The starting design is a nanobody (VHH) modelled against a DUF2577 domain-containing protein, where it sits on a patch of loops and strands using CDR2, CDR3 and part of its framework. All structures and binding outcomes described here are computational predictions, and none comes from an experiment.

Target sequence: MQNDYNMIANLIKNMAVNAVDATVPVTILTGKVISEAPLQIALDSKMIIPEERIKLTKNTSDWTAEISVDHITENRSGGGGYALFESHNHEYKGRKKFLIHNALKVGDEVWLIRETGGQRFIAFDRVYNPNTGCTTK

Starting nanobody: QVQLQESGGGLVQPGGSLRLSCAASGFTVDDYSMSWVRQAPGEGREWVSTIWAGTDSTTYADSVKGRFTIARDNVKNTLYLLMDSLKSDDTAVYYCARRGLGEDQRGYWGQGTQVTVSS

Predicted complex (target, then binder):
């Protein structure tokens, strides 16, 4: 009787653990970019995440930033970005557009969030380790 | 109105050379990172090379490093892939791609041009 009770208890515990694991809980991972188009990120030598399962952020994609350049500083001398706003503002001041080139490159190591269910991943930023110098791969 | 049209594919012997062209319209090729991607029959798409906006730096798949060169001509608004030392494994349809921008992460793709390397 004692042995039967322990066996039943262990079976119930295993079933509970398997049920939780089957939900594929959210987790944080790292991966390495192995293809730029279509985008592919390898978690390890066994698993490659295809582009359709990857969500990007502004930290991991190209995007256009708009800034207002209408302040009283000397830096209004016609520096960068002016050409992008020529059709909207031909003056030194005004709204400027900048193309931010943050798209992932082959060799980038990235932080990933695996969403619950394991179907989708967020590549939210590169692994950045500034205290080690130029060690990024 | 974004359009990409590849050309320059054909039949070539192993060890031969070929130059692919991708004429772009609806945008300026210098403003975007552009890639070449290839697809062999019965296989998935394989990234070949990227030329990056801003810096014009280039990246290549290991399988083509030292043999292929990506370049662009901003006057003709055209992307090129110069392929040297061609192998039978390079046989594929080659696509020109522009990377996505902003909230639309999807890129734009051309129709492709067939490259066949056979003896």
């Amino acid at each position: 009787m004692q042995n039967d009770y322990n066996m039943i208890a262990n079976l119930i515990k295993n079933m509970a653990v398997n049920a939780v694991d089957a939900t594929v809980p959210v987790t944080i991972l790292t991966g390495k970019v192995i293809s730029e188009a279509p985008l592919q990120i390898a978690l390890d030598s066994k698993m490659i995440i295809p582009e359709e399962r990857i969500k990007l952020t502004k930290n991991t994609s190209d995007w256009t930033a708009e800034i207002s350049v209408d302040h009283i500083t000397e830096n209004r001398s016609g520096g960068g970005g002016y050409a992008l706003f020529e059709s909207h503002n031909h003056e030194y001041k005004g709204r400027k557009k900048f193309l931010i080139h943050n798209a992932l490159k082959v060799g980038d190591e990235v932080w990933l969030i695996r969403e619950t269910g394991g179907q989708r991943f967020i590549a939210f930023d590169r692994v950045y380790n500034p205290n080690t110098g130029c060690t990024t791969k | 109105q974004v359009q990409l049209q590849e050309s320059g594919g054909g039949l070539v012997q192993p060890g031969g050379s070929l130059r692919l062209s991708c004429a772009a319209s609806g945008f300026t090729v210098d403003d975007y990172s552009m890639s070449w991607v290839r697809q062999a029959p019965g296989e998935g798409r394989e990234w070949v090379s990227t030329i990056w906006a801003g810096t014009d730096s280039t990246t290549y798949a290991d399988s083509v490093k030292g043999r292929f060169t990506i370049a662009r001509d901003n006057v003709k608004n055209t992307l090129y892939l110069l392929m040297d030392s061609l192998k039978s494994d390079d046989t594929a349809v080659y696509y020109c791609a522009r990377r996505g921008l902003g909230e639309d992460q999807r890129g734009y793709w051309g129709q492709g041009t067939q490259v066949t390397v056979s003896s």

Residues are numbered sequentially along each chain, not by an antibody scheme. The binder's framework residues V37, R45, W47 and W109 cover the target from S35 to P38. Target E36 takes hydrogen bonds from binder T50 and T59 and, through its backbone, from binder R99. In CDR2, W52 lies against target E36, A103, L104 and K105, and A53 meets target H101. In CDR3, L101 rests on target D62, W63 and L99. Each mutant is built on, and compared with, the best design so far, called the template.

The S57E mutant comes out far ahead of the starting design in the prediction. Serine at this CDR2 position only grazes target K105, whereas glutamate lies along the lysine and forms a salt bridge with it. Binder T59 also gains contact with that lysine. The longer, negatively charged side chain probably helps by reaching a positive charge that serine cannot pair with. This mutant becomes the template.

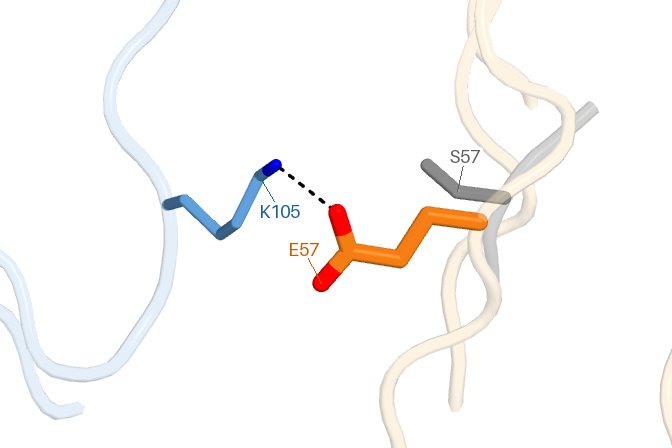
S57E beside target K105, with the old side chain in gray, the new one in orange and the target in blue. Dashes in these pictures mark polar contacts in a single prediction; a bond that most other predictions lack is treated as absent in the text.

T59E, also in CDR2, falls far behind in the prediction. The template's threonine hydrogen-bonds to target E36 and touches target K105, but the mutant cannot be placed reliably on the target. A likely cause is that a hydroxyl able to donate a hydrogen bond to E36 gives way to a carboxylate that repels it. T59 is retained.

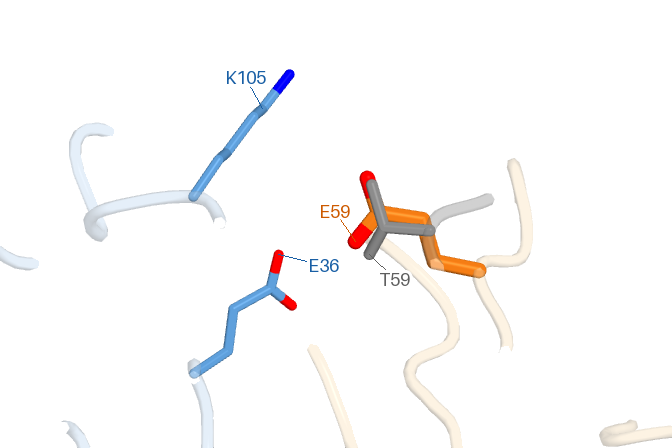
T59E shown with target E36 and K105.

With W52I/G100H, the prediction puts the mutant far behind, and the template stands. W52 in CDR2 spreads over target E36 and A103 to K105, while G100 in CDR3 just brushes target D62. The mutant has no dependable bound model. Isoleucine may leave the tryptophan's surface uncovered, or histidine may crowd a loop that needs glycine, but the two effects cannot be separated.

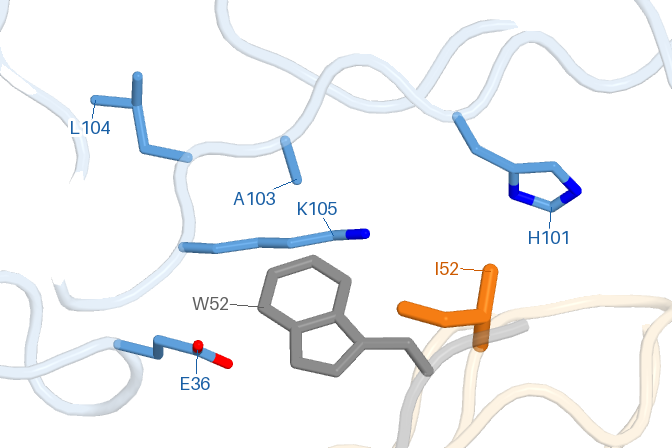
W52I among target E36, H101, A103, L104 and K105.

A53Q comes out behind in the prediction. The CDR2 alanine rests on target H101, whereas glutamine meets target L99 instead. Elsewhere, binder Y32 loses target L99, binder R45 loses target P38, and binder W52 loses target L104. These scattered losses suggest that the larger side chain nudges the whole nanobody out of position, and the template keeps alanine.

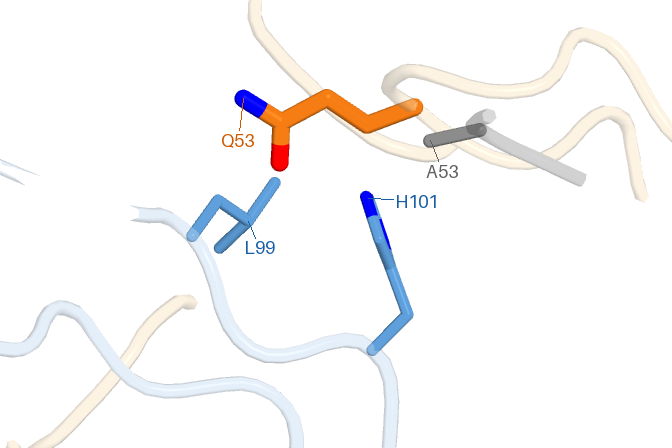
A53Q next to target L99 and H101.

The triple mutant Y32F/T50E/E103D lands far behind in the prediction and is dropped. In the template, Y32 in CDR1 touches target L99, T50 in CDR2 hydrogen-bonds to target E36, and E103 in CDR3 has no lasting contact. No trustworthy complex emerges for the mutant. T50E is the most suspect substitution because it would put an acid beside E36, although it is not tested alone.

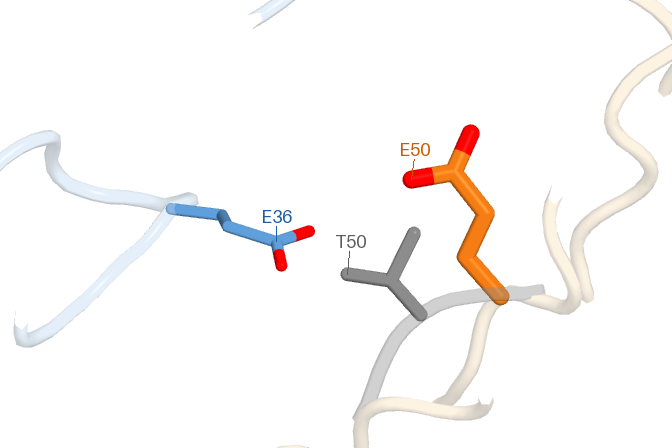
T50E beside target E36.

For E57Y/T59N, the predicted outcome is far behind the template, which is kept. These CDR2 substitutions remove the glutamate that pairs with target K105 and the threonine that bonds to target E36, and the mutant's placement is uncertain. Tyrosine cannot form the salt bridge, and asparagine presents its hydrogen-bonding groups differently from threonine, so either could contribute.

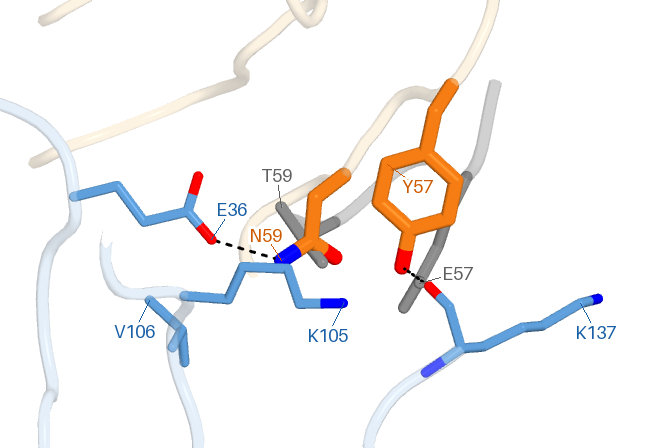
E57Y and T59N with target E36, K105, V106 and K137.

D31N/T50Y comes out far behind in the prediction. D31 in CDR1 only skims target L99 and H101, whereas binder T50 hydrogen-bonds directly to target E36. Without a reliable model of the mutant complex, one can only infer that a tyrosine ring is too bulky for the threonine's place, and a role for D31N is not excluded. Neither substitution is kept.

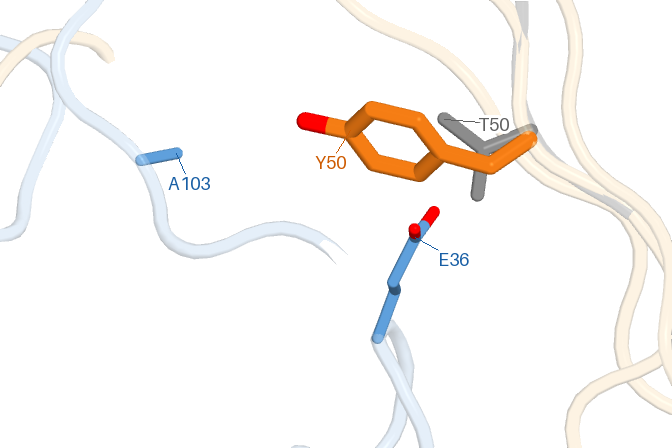
T50Y, laid onto the template's pose, with target E36 and A103.

Combining T50L/E103R/R106Y leaves the mutant far behind in the prediction, so the template is unchanged. In CDR3, E103 has no stable partner and R106 hardly reaches target E51. Leucine at binder position 50 lacks the hydroxyl that bonds to target E36. The mutant has no well-defined binding mode, as with glutamate and tyrosine at that position. This pattern points to a need for T50, though each case includes other substitutions.

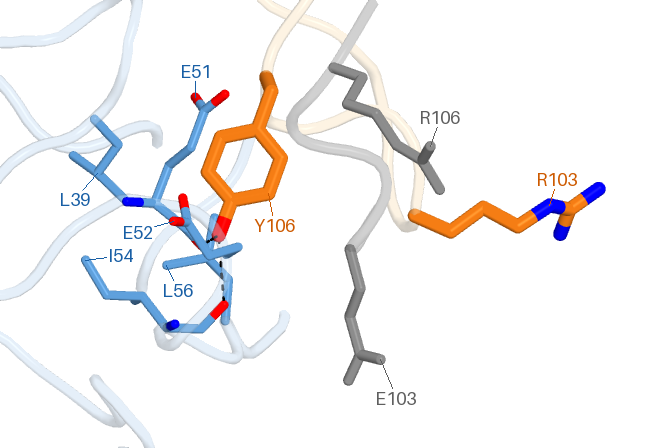
R106Y and E103R with target L39, E51, E52, I54 and L56.

S35F/L101I comes out ahead in the prediction. Binder S35 in CDR1 scarcely meets target A37, while phenylalanine packs against it. In CDR3, L101 rests only on target D62 in the current template, and isoleucine reaches target W63 and L99 as well. Binder R99 exchanges its hydrogen bond to the target E36 backbone for contact with D62. Fuller nonpolar packing at either site could explain the gain, and both substitutions enter the template.

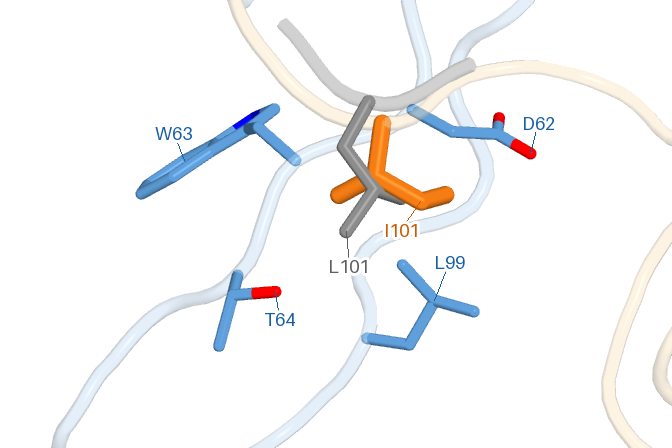
L101I against target D62, W63, T64 and L99.

The prediction places S33A/W52R/G107L ahead, making it the new template. G107 in CDR3 has no persistent contact, but leucine there covers target A37, P38 and E51. Position 33 in CDR1 remains at the margin of target D62. In CDR2, arginine keeps only the tryptophan's contact with target K105 and brings a like charge close to it, which would normally be unfavorable.

Around these sites, binder R99 leaves target D62, regains the target E36 backbone and forms a salt bridge with target E51, while binder Q105 bonds to the backbone of D62. Binder Y32 and A53 lose their contacts with target L99 and H101, respectively. The added CDR3 contacts plausibly outweigh the losses, but no single substitution can be credited.

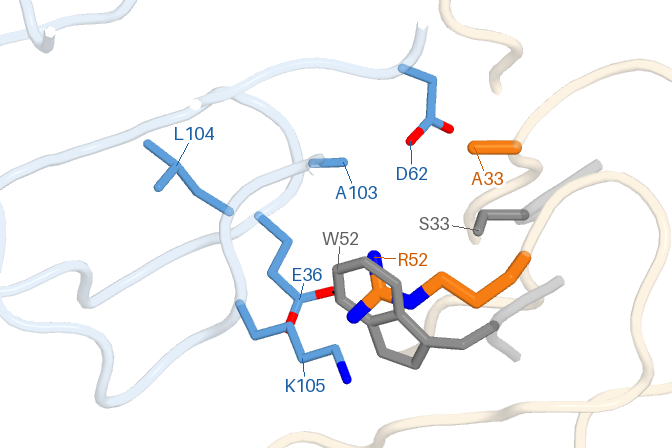
W52R and S33A with target E36, D62, A103, L104 and K105.

E57D/L107R falls behind in the prediction and is not carried forward. Aspartate preserves the salt bridge to target K105. Arginine at 107 still touches target A37, loses target P38, and bonds to the target's E36 backbone and E51. These are the partners of binder R99, which shifts to target D62 and A103, while binder Q105 loses its bond to D62. The new arginine thus seems to displace existing polar contacts at the expense of packing, though the shorter acid at 57 may also matter.

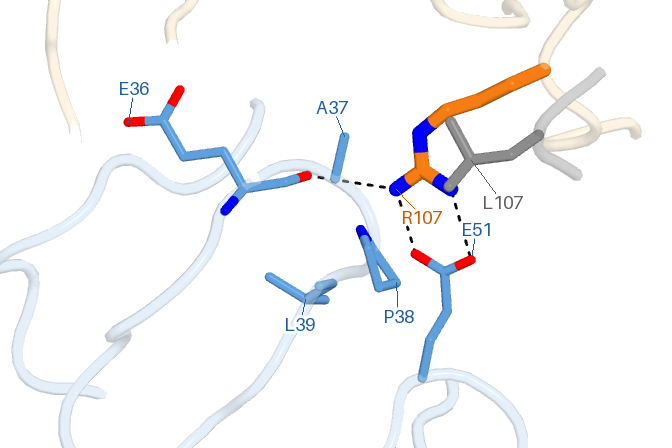
L107R among target E36, A37, P38, L39 and E51.

With F35W/I101D, the mutant comes out behind in the prediction. Binder F35 touches target E36 and A37, and tryptophan keeps only A37. Aspartate at 101 gives up the isoleucine's packing on target D62, W63 and L99, and binder G102 and Q105 lose their hydrogen bonds to the D62 backbone. An acid probably suits this largely nonpolar patch poorly, especially beside D62, although the larger ring at 35 may share the blame. The template stays as it is.

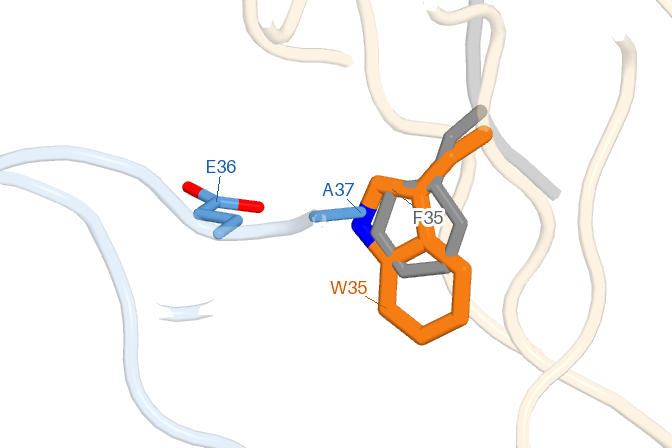
F35W beside target E36 and A37.

E57A/G102P ends up behind the template in the prediction and is set aside. Alanine loses the salt bridge to target K105. In CDR3, G102 makes a backbone-to-backbone hydrogen bond with target D62, whereas proline, which has no amide hydrogen, leans on target W63 instead. Binder I101 also comes away from target D62, W63 and L99. Both the missing charge and a reshaped loop are plausible causes.

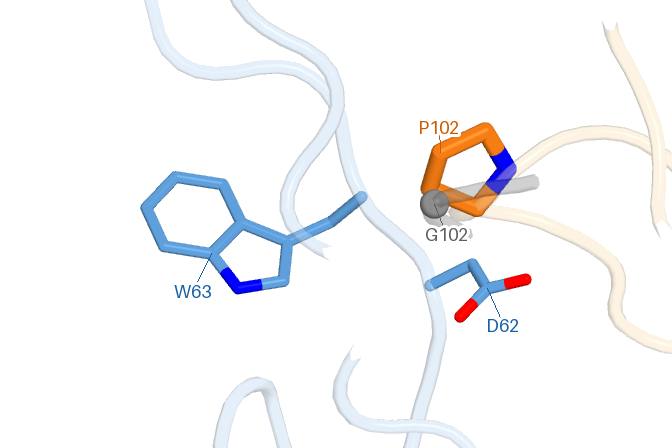
G102P with target D62 and W63.

On its own, R99V puts the mutant far behind in the prediction. This CDR3 arginine links the backbone of target E36 to the side chain of target E51, and with valine no convincing complex is modelled. A short, nonpolar side chain can make neither interaction, which suggests that the position needs reach and polar bonding. R99 stays.

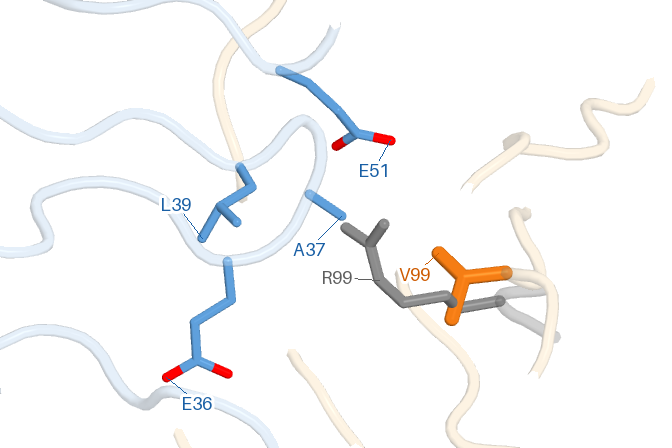
R99V, laid onto the template's pose, with target E36, A37, L39 and E51.

L107N comes out behind in the prediction, and leucine is retained. Asparagine hydrogen-bonds to target E51 but gives up the leucine's packing on target A37, P38 and E51. As with arginine here, a polar contact appears not to make up for lost nonpolar cover over the target's alanine and proline.

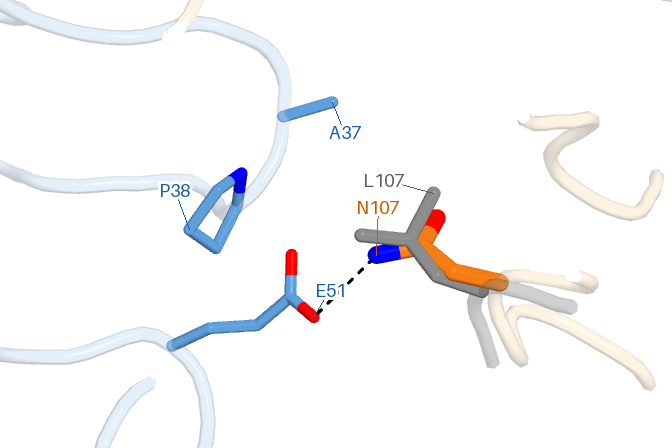
L107N next to target A37, P38 and E51.

The best design overall carries S33A/S35F/W52R/S57E/L101I/G107L. It comes out far ahead of the starting design in the prediction, and its interface is modelled with confidence.

Final nanobody: QVQLQESGGGLVQPGGSLRLSCAASGFTVDDYAMFWVRQAPGEGREWVSTIRAGTDETTYADSVKGRFTIARDNVKNTLYLLMDSLKSDDTAVYYCARRGIGEDQRLYWGQGTQVTVSS

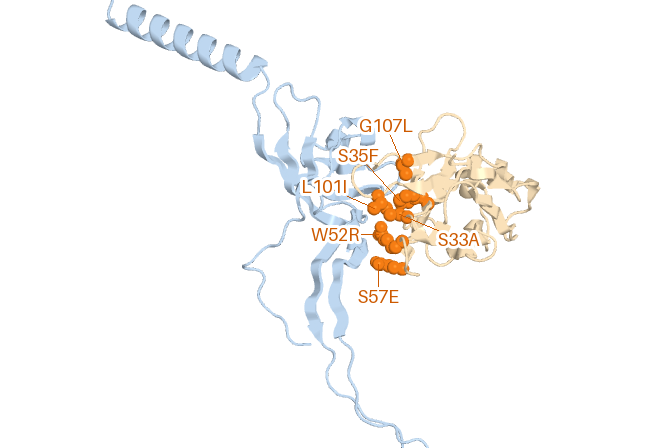
The final complex, with the target in pale blue, the binder in pale orange and the side chains that differ from the start as orange spheres.

Against this target, the predictions favor a binder that meets target E36 with small hydrogen-bond donors, threonines at 50 and 59, and pairs target K105 with an acid at 57, glutamate being the best supported. They also favor arginine at binder position 99, spanning the target's E36 backbone and E51. Nonpolar side chains suit the surrounding surface: binder F35, V37, W47 and L107 around target A37, and binder I101 on target W63 and L99, followed by a glycine that bonds to the target D62 backbone. Binder position 52 can hold tryptophan or, alongside S33A and G107L, arginine.

The clearest things to avoid in the binder are glutamate at 59, glutamine in place of the small alanine at 53, valine at 99 and asparagine at 107. Combined mutants argue, less directly, against replacing T50, removing the charge at 57, or placing an acid at 101 or a proline at 102.